A nanobody against a hemerythrin-like protein from Polyporaceae

The surface covered by the nanobody was a mostly helical face of a hemerythrin-like domain-containing protein from Polyporaceae. It was rich in acidic and basic side chains, with a small nonpolar patch among them and a lysine contributed by a loop.

The target sequence was: MSLDIIEILKTDEDNIHDLYIRWKAAQTTDKIAIGNTLMREMFVHGDAKSISVYNSFEYNLGLKKDADMNRKVHDQIKQYILEADRAQPGSQEYDSAIKRAVDIFLQHSQAEDQQLRQAEKKLSVEESDKLARAFLKARRNASTNQLSPKKEFVSVKTPLPQV

The starting nanobody was: DVQLVESGGGLVQPGGSLRLSCAASESSISRYLMAWYRQGPGEQRELVAVITTDGLTDYADSVKGRFTISRDNAKNMVYLLMSNLRPEDTAVYYCNRLRSEPWGQGTQVTVSS

All structures and effects on binding described here came from computation, not experiment. Residues are numbered sequentially along each chain, without an antibody numbering scheme.

All three complementarity-determining regions (CDRs) of the starting binder met the target. CDR1 rested on target Asp18, CDR2 gathered around target Ile21, and CDR3 made largely polar contacts along the target helix from Glu7 to His17. Each mutant carried one swap and was compared with the parent sequence, meaning the best design up to that point.

Glu101Ser, in CDR3, was predicted to leave binding about the same. The glutamate had sat near the like charge of target Asp113, and serine replaced that pairing with a hydrogen bond to the same residue. The exchange looked favorable, but an exposed hydrogen bond competes with water and may have been worth little. Glutamate was retained.

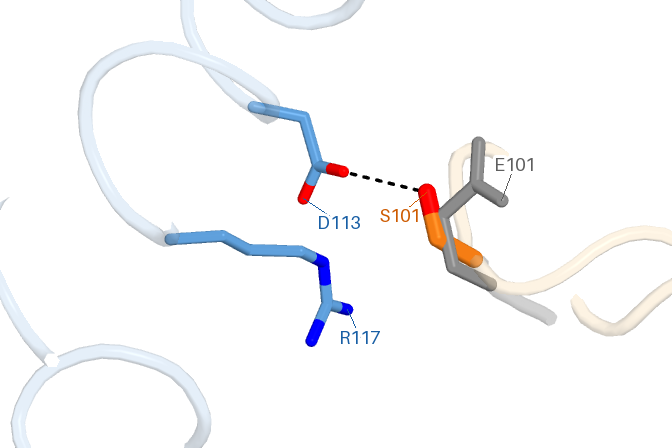
Binder swap Glu101Ser is shown with the old side chain in gray, the new one in orange, and target Asp113 and Arg117 in blue. Each close-up shows one of several predicted models, with close polar atoms joined by dashes; a bond that most other predictions lack is treated as absent in the text.

Arg99Lys, also in CDR3, was predicted to weaken binding greatly. The arginine had formed a salt bridge with target Asp14 and hydrogen bonds to target His17 and the backbone of Glu13, while its own backbone bonded to target Lys10. The mutant could not be placed reliably on the target. Since lysine kept the charge, the loss probably reflected the reach and multiple hydrogen-bond donors of arginine's guanidinium group.

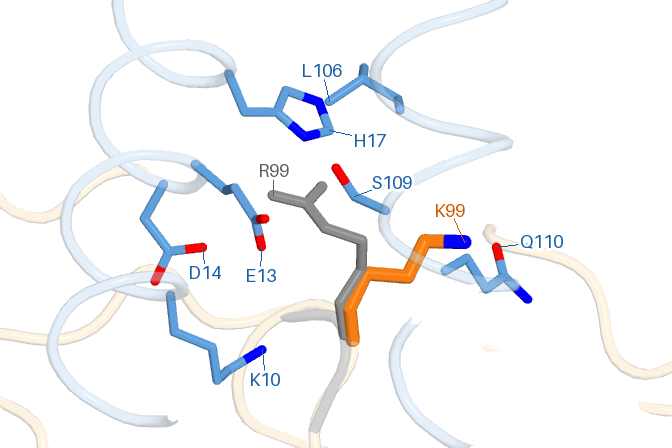
Arg99Lys is shown among target residues including Lys10, Glu13, Asp14 and His17.

With Arg31Lys in CDR1, predicted affinity was essentially unchanged. The arginine had only grazed target Thr158, and the lysine made no lasting contact. Here, at the rim of the interface, the difference between the two basic side chains seemed to matter little, and the parent sequence stayed as it was.

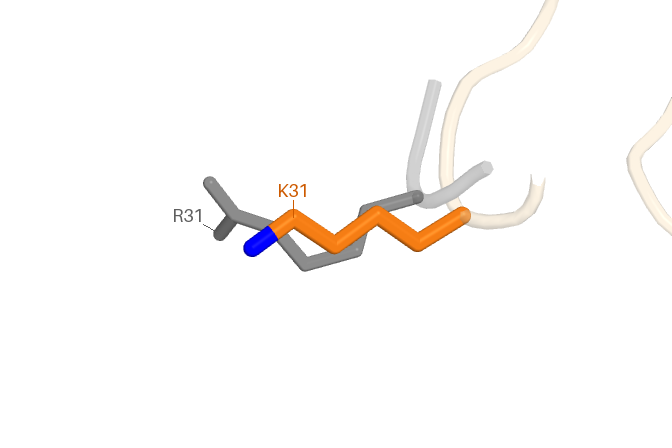
Arg31Lys is shown with no target residue near enough to draw.

Val50Ile, in CDR2, was expected to hurt binding badly. Valine had packed against target Ile21, whereas the mutant had no dependable bound arrangement. Isoleucine is just one carbon larger, which suggested a close fit with no room to spare.

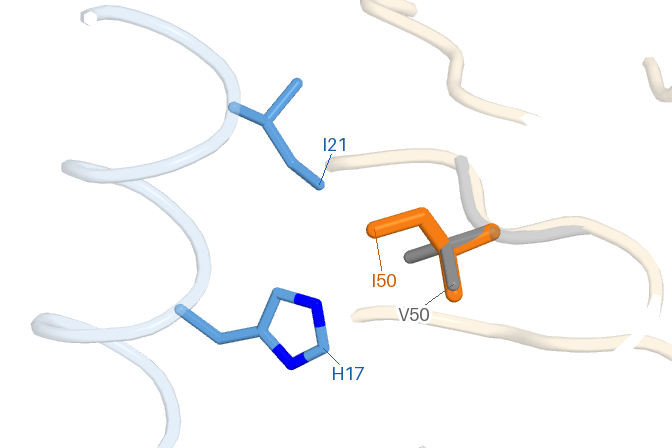
Val50Ile appears beside target His17 and Ile21.

The predicted effect of Leu33Phe, in CDR1, was strongly negative. Leucine had lain against target Asp18, and with phenylalanine the binder's position became uncertain. A broad, rigid ring may have been unable to settle against the helix as leucine did.

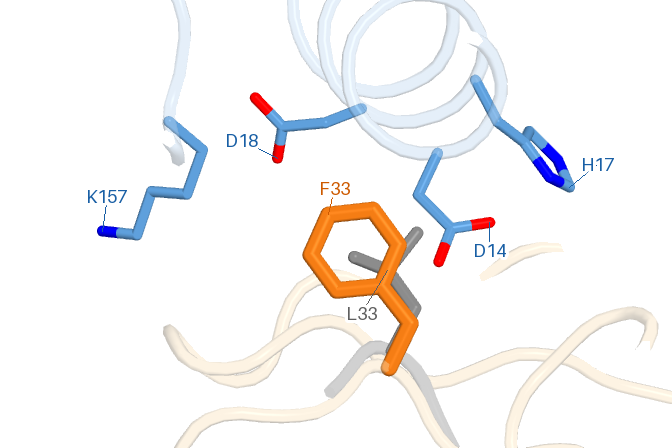
Leu33Phe is drawn with target Asp14, His17, Asp18 and Lys157.

Ser100Ile, in CDR3, was predicted to impair binding severely. Serine had hydrogen-bonded to target Lys10, and no trustworthy complex emerged for the mutant. Either the loss of the hydroxyl or the arrival of a bulky, branched side chain could have been responsible, and this swap alone could not separate the two.

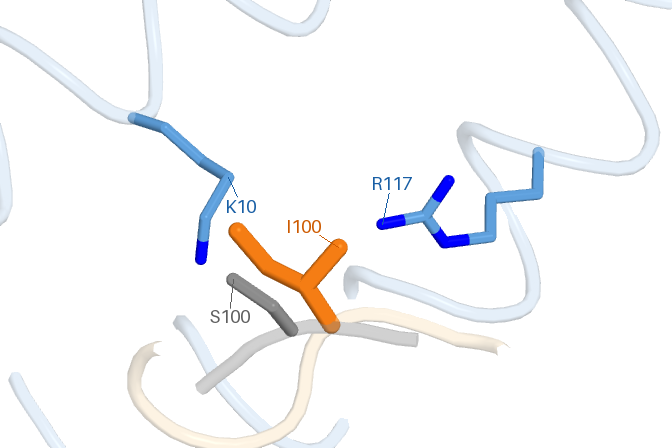
Ser100Ile is shown near target Lys10 and Arg117.

Predicted affinity was far lower for Arg99Val in CDR3. A short nonpolar side chain could not reproduce arginine's links to target Glu13, Asp14 and His17, and the mutant found no well-defined position. Together with the lysine result, this pointed to a need for arginine's particular combination of length, charge and hydrogen bonding.

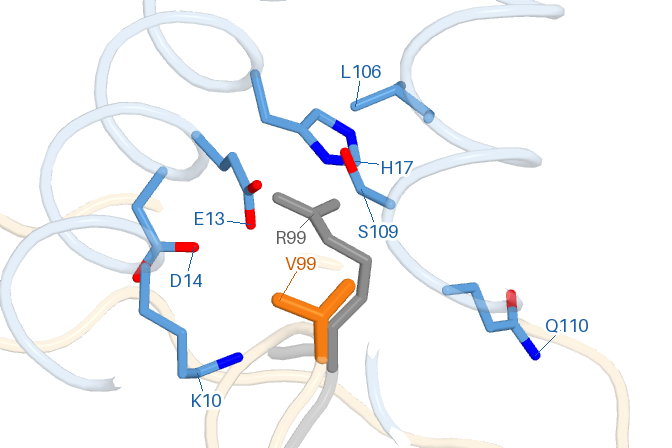
Arg99Val appears among target residues including Lys10, Glu13, Asp14 and His17.

Thr57Ile, in CDR2, was predicted to weaken binding. Both threonine and isoleucine merely brushed target Ile21, so the contacts did not explain the difference. The swap was not kept.

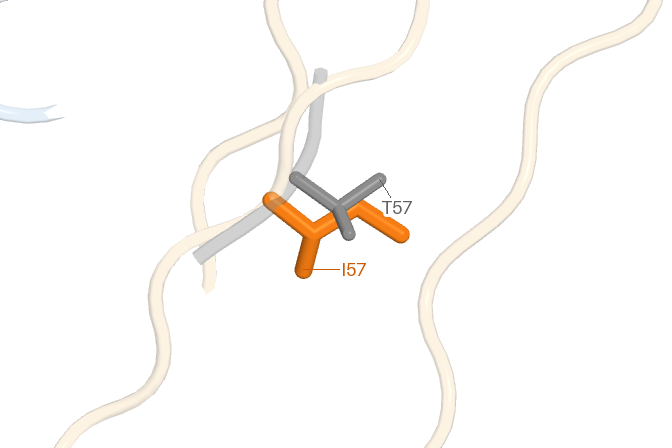
Thr57Ile is shown without target residues, none being close enough to draw.

Arg97Leu, in CDR3, had a large negative predicted effect. The arginine had made salt bridges with target Glu7 and Asp14 and leaned on target Lys10. The mutant gave no credible binding geometry, plausibly because leucine offered nothing to the two carboxylates. The starting design remained the parent sequence.

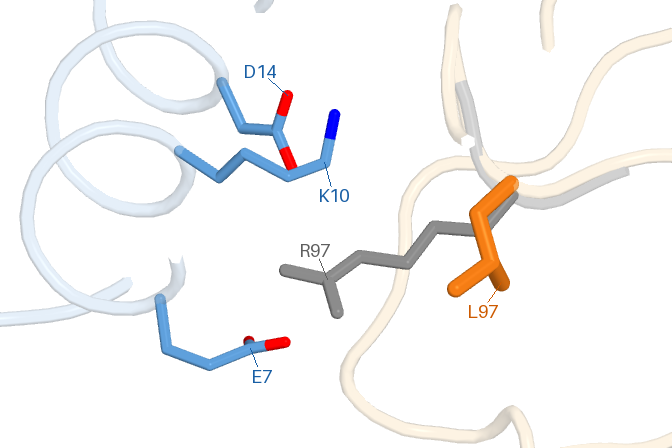
Arg97Leu is drawn with target Glu7, Lys10 and Asp14.

Ser100Gly, in CDR3, was predicted to strengthen binding. Glycine gave up serine's hydrogen bond to target Lys10 and made no stable contact of its own, but its neighbors gained salt bridges, binder Arg99 with target Asp113 and binder Glu101 with target Arg117. Binder Asp54 no longer lay near the like charge of target Asp18, while target Lys10 lost its packing with binder Arg97 and its bond to the backbone of binder Leu98.

Glycine's small size and backbone freedom probably let the loop settle differently. The serine hydroxyl was evidently dispensable, so bulk or stiffness became the likelier explanation for the isoleucine result. This mutant became the parent sequence.

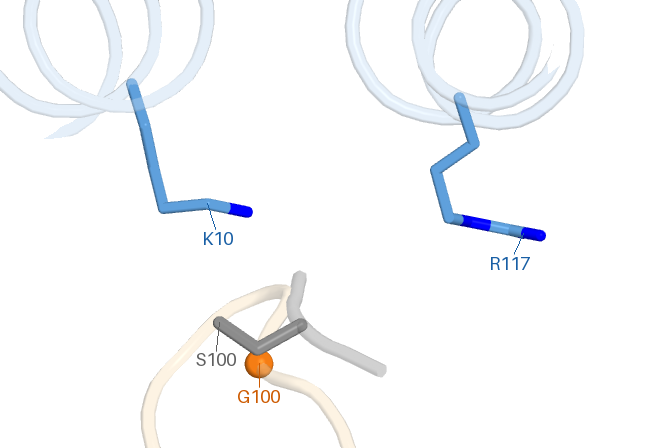
Ser100Gly is shown near target Lys10 and Arg117.

Leu98Val, in CDR3, was predicted to improve binding over that new parent. Leucine had packed against target His17. Valine lost this contact, but the backbone hydrogen bond from position 98 to target Lys10 returned, as did the packing of binder Arg97 on that lysine. Like charges also drew together, binder Arg97 with target Lys10 and binder Asp54 with target Asp18. The shorter side chain may have seated the loop well enough to outweigh those repulsions. The parent sequence now carried Leu98Val+Ser100Gly.

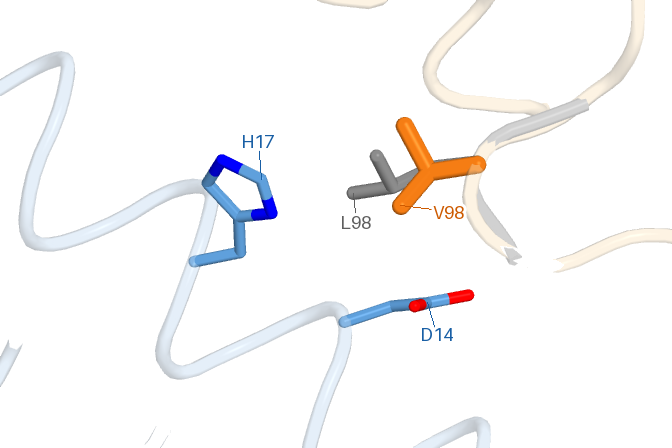
Leu98Val appears beside target Asp14 and His17.

For Asp58Trp, in CDR2, predicted affinity was much lower. The aspartate had rested on target Ile21 and formed a salt bridge with target Lys24, whereas the mutant could not be positioned with any certainty. Tryptophan removed the charge and added a large ring, and either change might have done the damage.

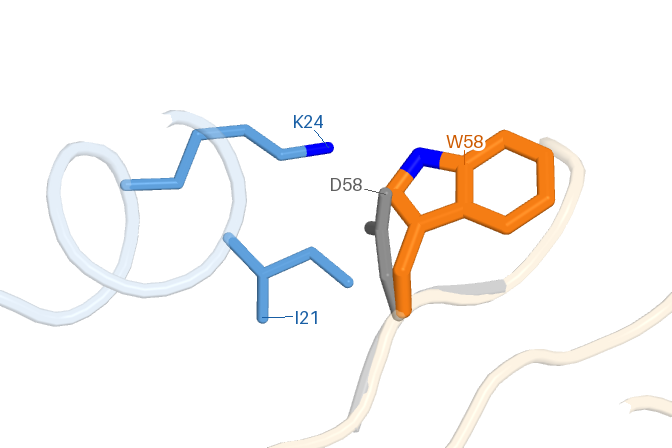
Asp58Trp is drawn with target Ile21 and Lys24.

Leu56Ala, also in CDR2, was expected to hurt binding greatly. In the parent sequence, leucine packed against target Arg22 and Ala25. No reliable complex was obtained with alanine, whose methyl group was probably too short to cover that part of the helix.

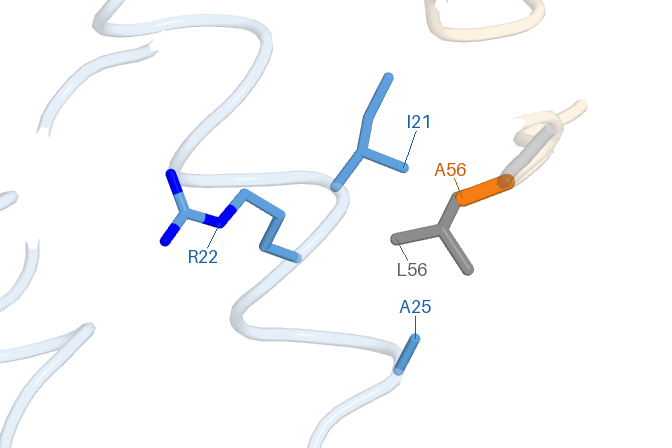
Leu56Ala is shown with target Ile21, Arg22 and Ala25.

Leu33Tyr, in CDR1, was predicted to impair binding sharply. Leucine by then lay against both target His17 and Asp18, and the mutant had no settled placement. Tyrosine thus echoed phenylalanine, supporting the inference that an aromatic ring fitted poorly here, with or without a hydroxyl.

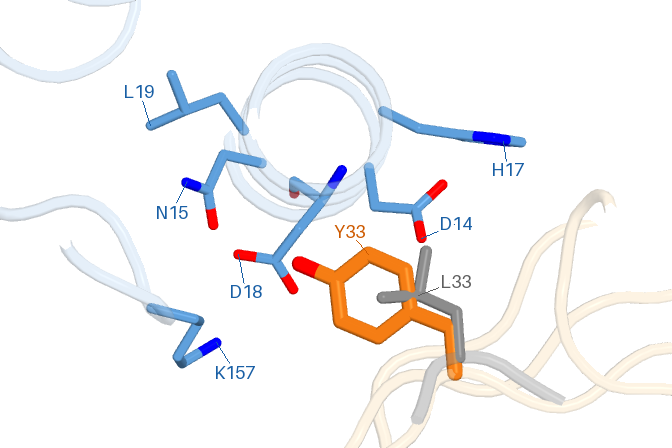
Leu33Tyr appears among target residues including Asp14, His17, Asp18 and Lys157.

Leu33Asn was predicted to weaken binding by a wide margin. Leucine's packing on target His17 and Asp18 gave way to an uncertain binding mode, and the swap was discarded. Asparagine is polar and somewhat smaller than leucine, so excess bulk could not explain every loss at this position. The site appeared to need both leucine's shape and its nonpolar surface.

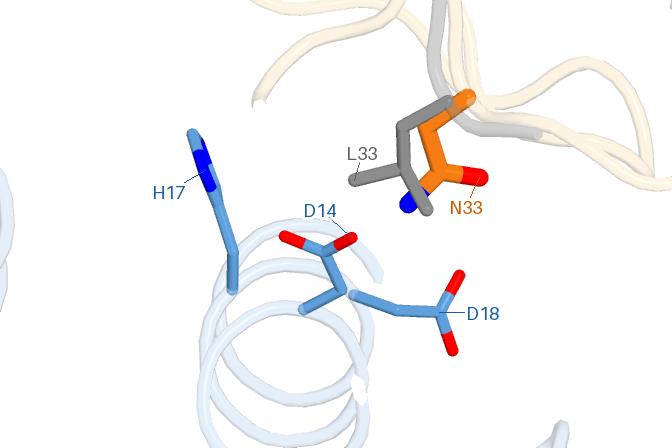
Leu33Asn is drawn with target Asp14, His17 and Asp18.

The best design overall was Leu98Val+Ser100Gly, with a predicted affinity far higher than that of the starting nanobody.

Its sequence was: DVQLVESGGGLVQPGGSLRLSCAASESSISRYLMAWYRQGPGEQRELVAVITTDGLTDYADSVKGRFTISRDNAKNMVYLLMSNLRPEDTAVYYCNRVRGEPWGQGTQVTVSS

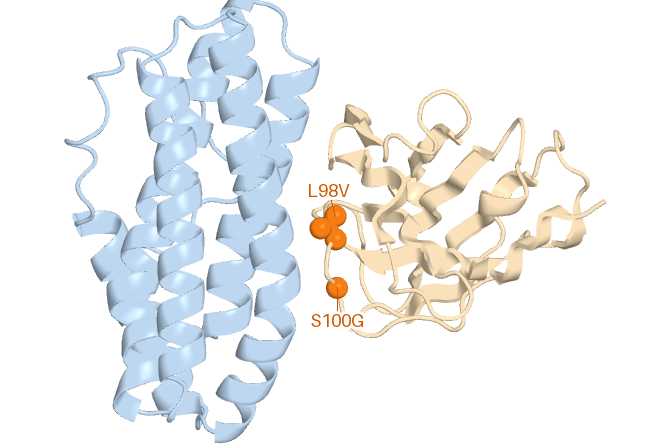
The whole final complex is shown with the target in pale blue, the binder in pale orange, and the side chains changed by Leu98Val+Ser100Gly as orange spheres.

Against this target, the predictions favored a CDR3 that matched the charges on the helices. In the final model, binder Arg97 paired with target Glu7 and Asp14, binder Arg99 paired with target Glu13 and Asp113 while packing on Ser109 and Gln110, and binder Glu101 paired with target Arg117. Smaller residues beside the arginines, valine at 98 and glycine at 100, were preferred, apparently because they helped the loop present its charges and hydrogen-bond through its backbone to target Lys10.

Elsewhere, the predictions favored closely fitted aliphatic side chains: binder Leu33 on target His17 and Asp18, binder Val50 on target Ile21, and binder Leu56 on target Arg22 and Ala25. Binder Asp58 bordered this patch with a salt bridge to target Lys24. Binder Thr52 and Asp54 contacted target Ile21 and Lys157, respectively, but were never varied. The predictions argued against replacing either CDR3 arginine, adding bulk at binder positions 50 or 100, shortening Leu56, and placing isoleucine at 57, tryptophan at 58, or an aromatic or polar residue at 33.